# Design review: a minibinder for a CHC2-type zinc finger protein

Target sequence: MAVIPAGPESFLINTIFEYKIMPPYNSALEDIKSRLDIVDIVSEYVALKKAGQNYKGLCPFHTEKTPSFMVSPSKQIFHCFGCGSGGDIFTFLTRHENLSFNEAAIILAPQPRGSELS

Starting binder sequence: PPPIREYNVRAELQPRNRIRVTIRAIDEDGNVTPIVFIAHVRDDFMRIVARLDLPQKVKEVTLMLMLMARLEARRQQ

The predicted pose of the binder on its target:
Amino acid sequence: MAVIPAGPESFLINTIFEYKIMPPYNSALEDIKSRLDIVDIVSEYVALKKAGQNYKGLCPFHTEKTPSFMVSPSKQIFHCFGCGSGGDIFTFLTRHENLSFNEAAIILAPQPRGSELS
Amino acid sequence: PPPIREYNVRAELQPRNRIRVTIRAIDEDGNVTPIVFIAHVRDDFMRIVARLDLPQKVKEVTLMLMLMARLEARRQQ
């Protein structure tokens, strides 16, 4: 992955994520995930507090008042004891995206944005 | 047609919260078949990627890179 932090204009347009995938494809996603930290990414969406060796917060996938959402830095997984959701960073991101789309009911998935699908 | 040797997947953050996605399928003869599209960071990436005529593992990588670009767009705001 490449991030080019330069002047304000470069910062807005220069971030590129790229990956070469060769058969057999079975290790590509695992390789990408190994380079990411689930605590860092989840903290962008959930207020986390350290709780022993783990982090806790309110689950973004169901309504609760008592924190039951756990993130393990050592295992690089999350688990919610309230709703049973759990998985790795990819599972978190894909599920959170689906929730965000549902909450933005005004923004339907129109014909693909950008209209360059060919 | 020759078997595909590799895919190169690129997700590039663009101005106005857009992501340019380029997927290049490169066969054993070196021929390149590109797929290029632009998505808004708020688009339904899973729905977009599901429609692509690509191997499932390539779709998963594509989705992950698009999600990383979306996260970066949030961080830059």

The target is a zinc finger CHC2-type domain-containing protein from a Nitrospirota bacterium. The first strand of the 77-residue binder pairs with the target backbone from T15 to I21. Its second helix lies across hydrophobic target residues, including F17, L29, I32, F90 and L93, bordered by the target's acidic D40, E44 and E97. All structures and binding outcomes here are computed, and none is measured.

Each step alters the parent, meaning the best design so far.

## Step 1: D44N

Binder D44, in a loop, rests against target F101 and close to the like charge of target E97. The variant is predicted to bind more tightly and becomes the parent. N44 keeps the contact with target F101. Asparagine is about the size of aspartate but neutral, so the gain probably comes from relieving repulsion.

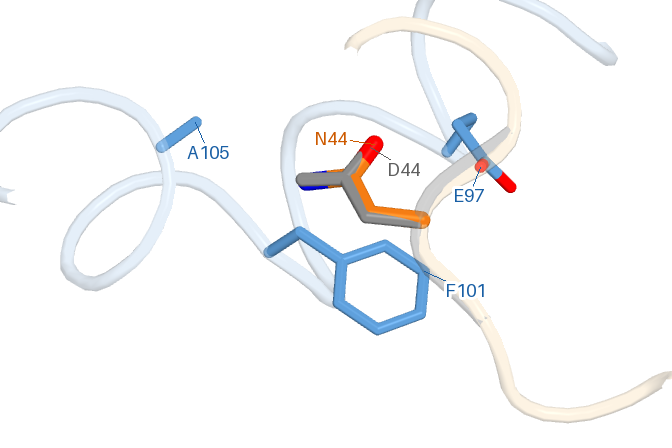
D44N, with the old side chain in gray, the new one in orange and target E97, F101 and A105 in blue. Each close-up shows one of several predicted models, with close polar atoms joined by dashes; the text counts only contacts that most of the models share.

## Step 2: L71D + Q76F

In the binder's second helix, L71 touches target I41 and E44, while Q76 hydrogen-bonds to target T15. The pair makes a far poorer predicted binder and is dropped. No reliable binding arrangement emerges. Aspartate plausibly spoils a hydrophobic contact and repels target E44, and phenylalanine has no side-chain hydrogen-bonding group, but the two effects cannot be separated.

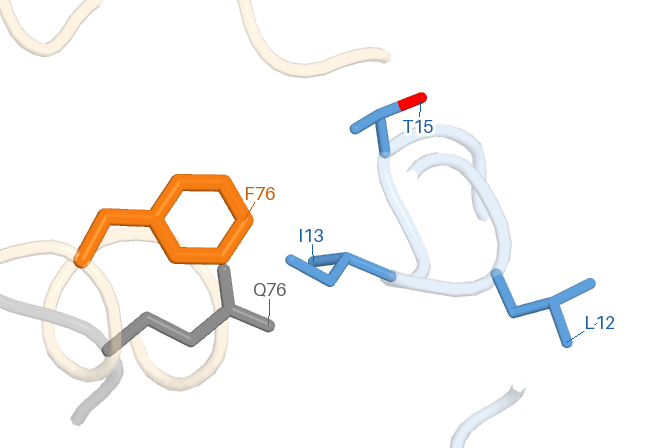
Q76F with target L12, I13 and T15.

## Step 3: L65K

Binder L65, midway along the second helix, lies against target F17 and E18. With lysine here, the design is predicted to bind far more weakly, and leucine stays. The variant cannot be placed on the target with confidence. The cost of burying a charge beside an aromatic ring likely outweighs any attraction to target E18.

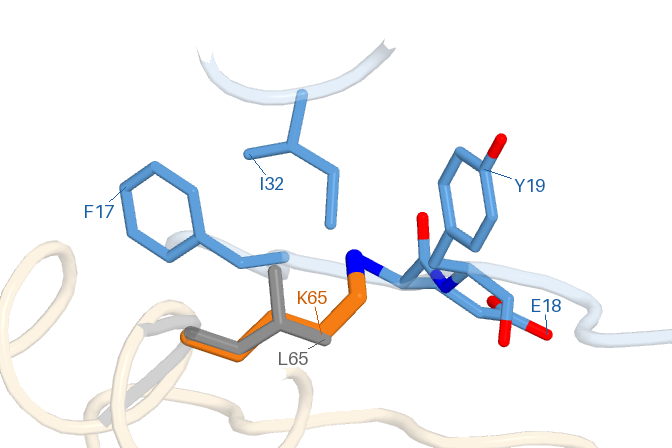
L65K with target F17, E18, Y19 and I32.

## Step 4: A11M

Binder A11, in the first strand, shares a backbone hydrogen bond with target F17. Methionine gives a better predicted binder and is carried forward. M11 keeps that bond, adds one to the backbone of target I16 and leans on target F17. Nearby, binder R10 and E12 move from target I16 to T15, and binder L13 switches its backbone bond from target T15 to N14. The longer nonpolar side chain probably fills space that alanine leaves open, though the adjusted pairing may also contribute.

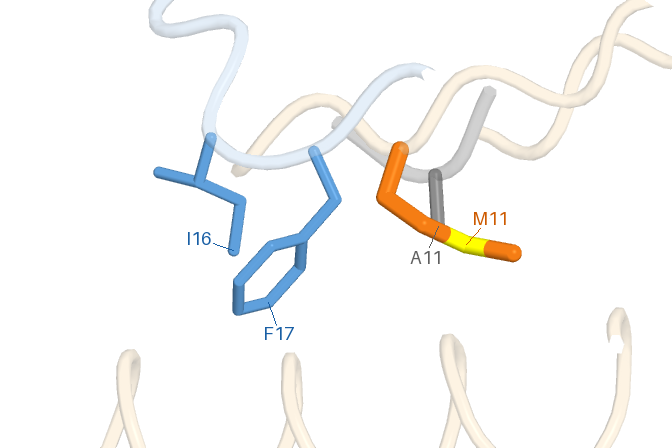
A11M with target I16 and F17.

## Step 5: R20Q

Binder R20, in the second strand, only grazes target I13. Predicted binding is essentially unchanged, and the parent is kept. Q20 makes no lasting contact with the target, which suggests that this peripheral charge contributes little.

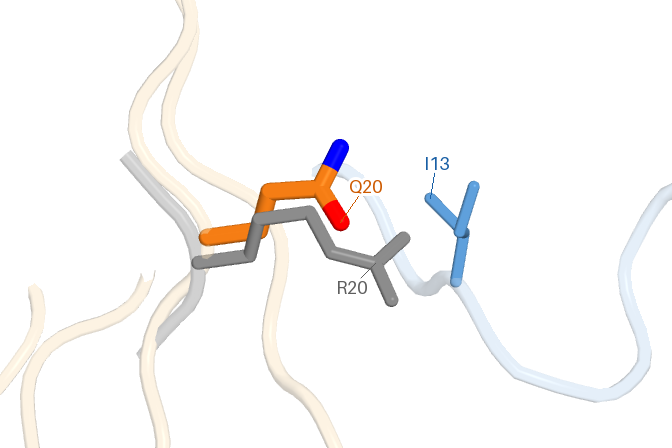
R20Q with target I13.

## Step 6: L63A

Binder L63, in the second helix, sits against target F90. The alanine variant is predicted to bind much more weakly and is set aside. A63 has no steady partner, and the binder shifts. Among other changes, binder M64 trades target L29 for I32, while binder M46 and L71 lose target N98 and E44, respectively. Leucine's bulk appears to help seat the helix, so trimming it has effects well beyond one contact.

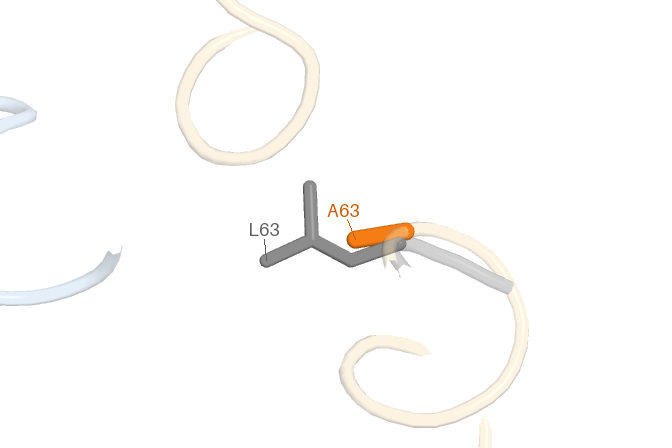
L63A, with no target residue near enough to be drawn.

## Step 7: R10F

In the binder's first strand, R10 touches target T15 and E18 and forms a salt bridge with the latter. The replacement yields a poorer predicted binder, so arginine remains. F10 still meets target E18 but cannot pair with its charge. Binder N8 also loses its hydrogen bond to target E18, and binder L63 parts from target F90. Depriving the glutamate of polar partners is a likely cause.

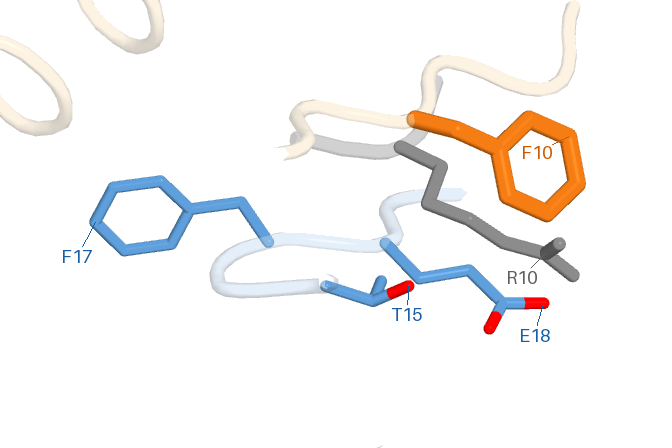
R10F with target T15, F17 and E18.

## Step 8: R42A

Binder R42 is a loop residue in marginal contact with target F101. The variant is predicted to bind about as tightly as the parent, which stays. A42 has no persistent target contact, and elsewhere binder Y7 settles against target I21. The arginine side chain seems dispensable.

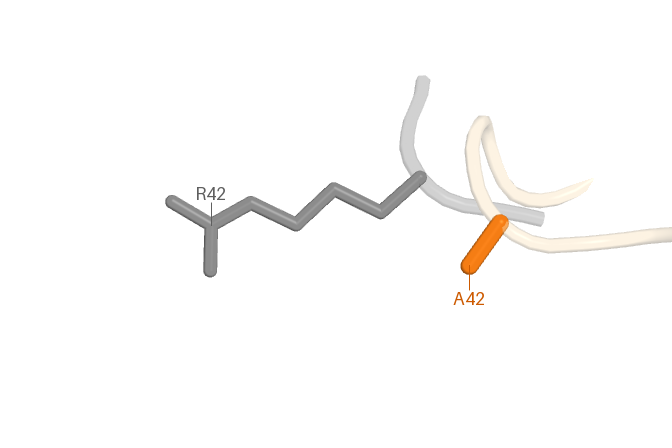
R42A, with no target residue within drawing range.

## Step 9: N8Y

Binder N8, in the first strand, touches and hydrogen-bonds to target E18. With tyrosine, the design is predicted to bind more weakly, and the replacement is not kept. Y8 lies against target K20 instead. That contact apparently does not repay the lost hydrogen bond, which the short amide is better placed to make.

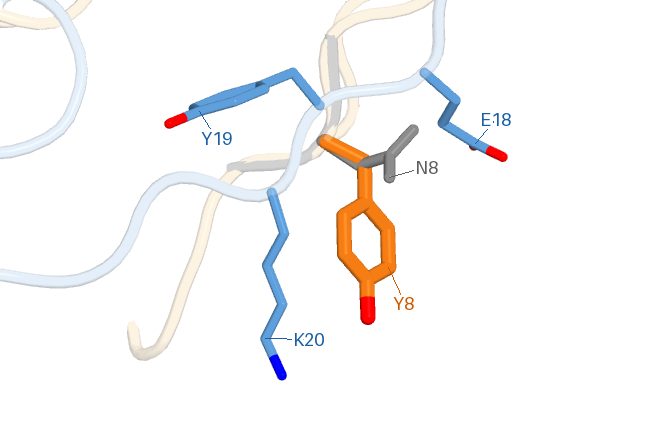
N8Y with target E18, Y19 and K20.

## Step 10: R5V

Binder R5, in the loop before the first strand, brushes target M22 and P23. Valine makes neither a better nor a poorer predicted binder, and the parent stands. V5 skims those residues and target I21. Binder E6, Y7 and M46 pick up contacts with target M22, I21 and I107, respectively, but these bring no evident benefit.

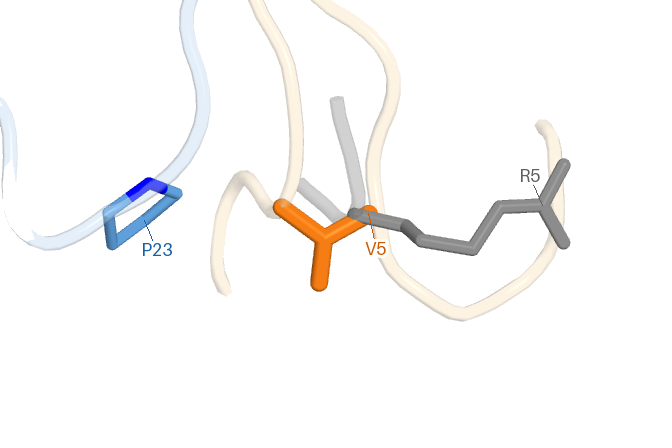
R5V with target P23.

## Step 11: V9Q + R42W

Binder V9, in the first strand, pairs its backbone with target Y19, while the binder's loop residue R42 lightly touches target F101. Together the replacements give a much poorer predicted binder and are discarded. The modelled complex is too uncertain for contacts to be read. Glutamine may support the strand less well than the hydrophobic, β-branched valine. However, tolerance of alanine at position 42 does not show that tryptophan fits, so either replacement could be responsible.

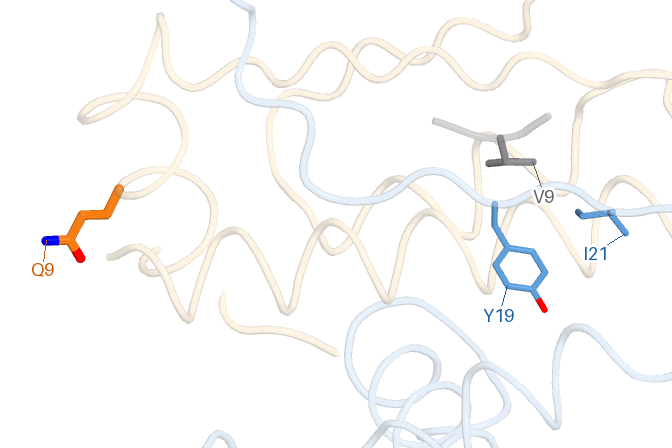
V9Q with target Y19 and I21.

## Step 12: K57F + L67N

Both positions belong to the binder's second helix, where K57 contacts target Y25 and L67 contacts target L93. This variant is predicted to bind far more weakly, leaving the parent in place. F57 reaches target I21 as well as Y25, and N67 still touches target L93. Elsewhere, binder P55 loses target Y25, binder L65 loses target F17, and binder R75 loses its salt bridge to target D40. Asparagine is polar and a poor helix former, making it a plausible cause, but neither replacement is tested alone.

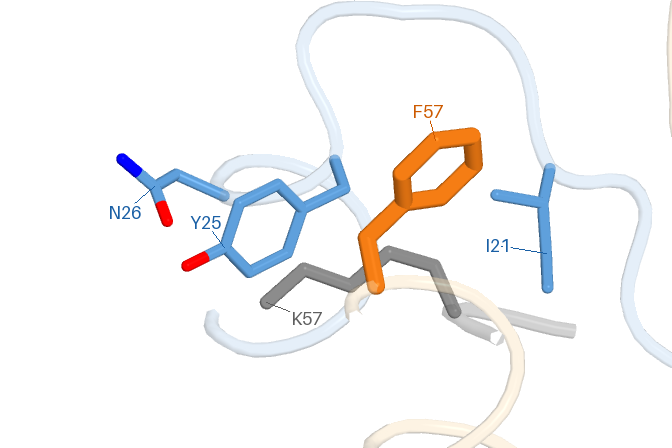
K57F with target I21, Y25 and N26.

## Step 13: R70I

Binder R70, in the second helix, forms a salt bridge with target E97. Isoleucine makes a poorer predicted binder and is not adopted. I70 finds no stable partner, although binder R10 gains a hydrogen bond to target T15. The lost charge pair is the likely reason, since isoleucine has neither the reach nor the charge to replace it.

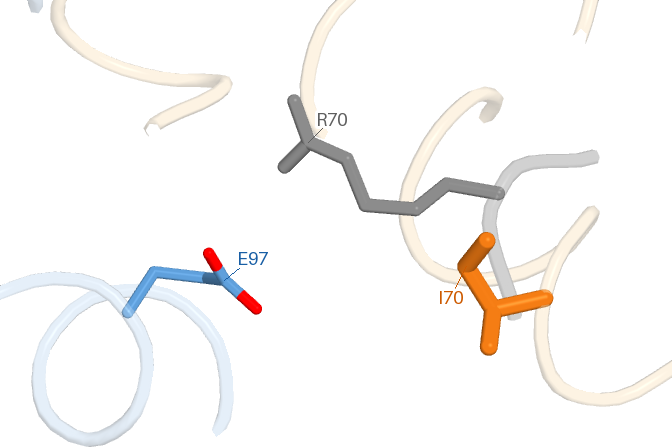
R70I with target E97.

## Step 14: E12Q

Binder E12, in the first strand, lies along target I13, N14 and T15. Predicted binding stays about level, and the parent is retained. Q12 touches target F11, N14 and T15, hydrogen-bonding to T15 and the F11 backbone. Binder M11 gains contact with target I16, while binder R10 no longer rests on target E18. The gains and losses may cancel, and exposed hydrogen bonds often add little because they compete with water.

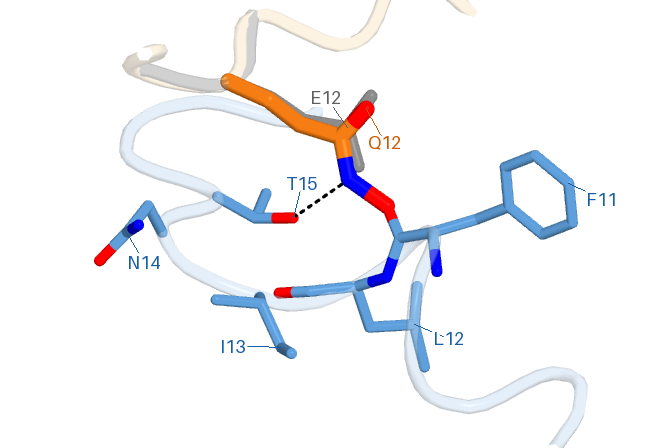
E12Q with target F11, L12, I13, N14 and T15.

## Step 15: Y7E + D43F

Binder Y7, in the first strand, shares a backbone hydrogen bond with target I21 and leans on target Y25. Binder D43, in a loop, just reaches target E97 and F101. The combination is predicted to bind much more weakly and is rejected. It has no dependable placement on the target. Losing the aromatic contact could loosen this end of the strand, though the added phenylalanine may also do harm.

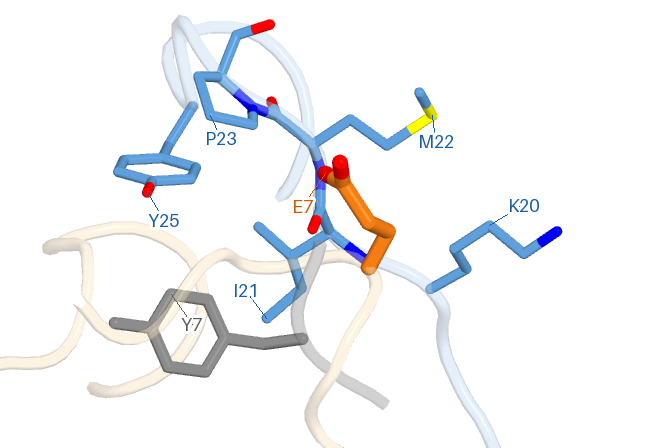
Y7E with target K20, I21, M22, P23 and Y25.

## Step 16: I4P + E60D

Binder I4, in the N-terminal loop, has only a glancing contact with target P23, and binder E60, in the second helix, touches target F90. The variant is predicted to bind more tightly, and both replacements are kept. P4 now nestles against target P23, while D60 stays on target F90. Binder R5 gains a backbone hydrogen bond to target Y25, and binder E6 and Y7 gain contacts with target M22 and I21. These gains cluster near the proline, which may stiffen the loop in a suitable shape, but the credit cannot be assigned to either replacement.

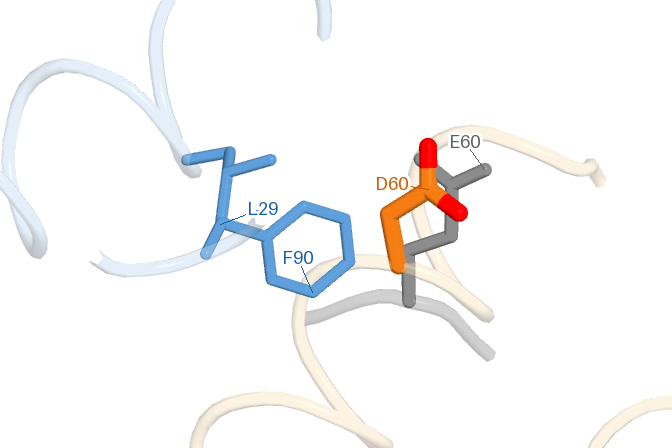
E60D with target L29 and F90.

## The resulting design: I4P + A11M + D44N + E60D

The best design overall carries these replacements and is a far better predicted binder than the start, with a confidently modelled interface.

Final binder sequence: PPPPREYNVRMELQPRNRIRVTIRAIDEDGNVTPIVFIAHVRDNFMRIVARLDLPQKVKDVTLMLMLMARLEARRQQ

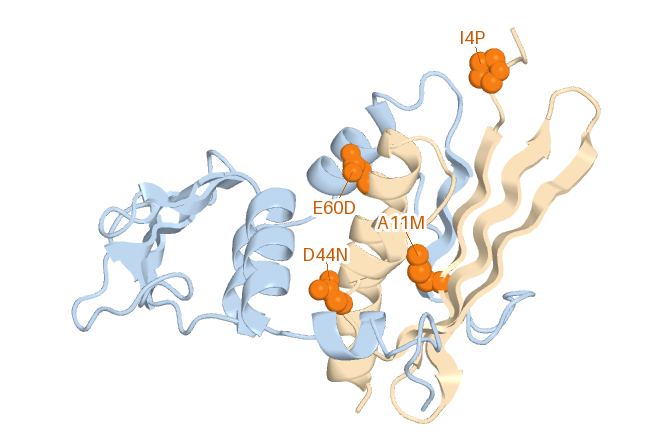
The whole complex, with the target in pale blue, the binder in pale orange and the side chains of I4P, A11M, D44N and E60D as orange spheres.

## What this target wants from a binder

The predictions favor a binder strand paired with the target backbone from N14 to I21. Along it, they prefer methionine to alanine at binder position 11, against target F17, and polar N8 and R10 to aromatic residues near target E18. Aromatic Y7 and β-branched V9 on the binder look worth keeping, although that evidence comes from paired replacements.

On the binder's second helix, the predictions favor bulky nonpolar side chains at L63 and L65, facing target F90 and F17. The same probably holds for binder L67 and L71, which change only in pairs. Binder V61, M64 and M68 also line this face but are untested. Near target E97, a positive charge at binder position 70 and a neutral amide at 44 are preferred. Binder P4 and D60 are supported as a pair.

The single replacements at binder positions 5, 12, 20 and 42 make little predicted difference. The changes to avoid are shrinking the helix's hydrophobic contacts or making them polar, removing the polar partners of target E18, and placing a negative charge beside target E97.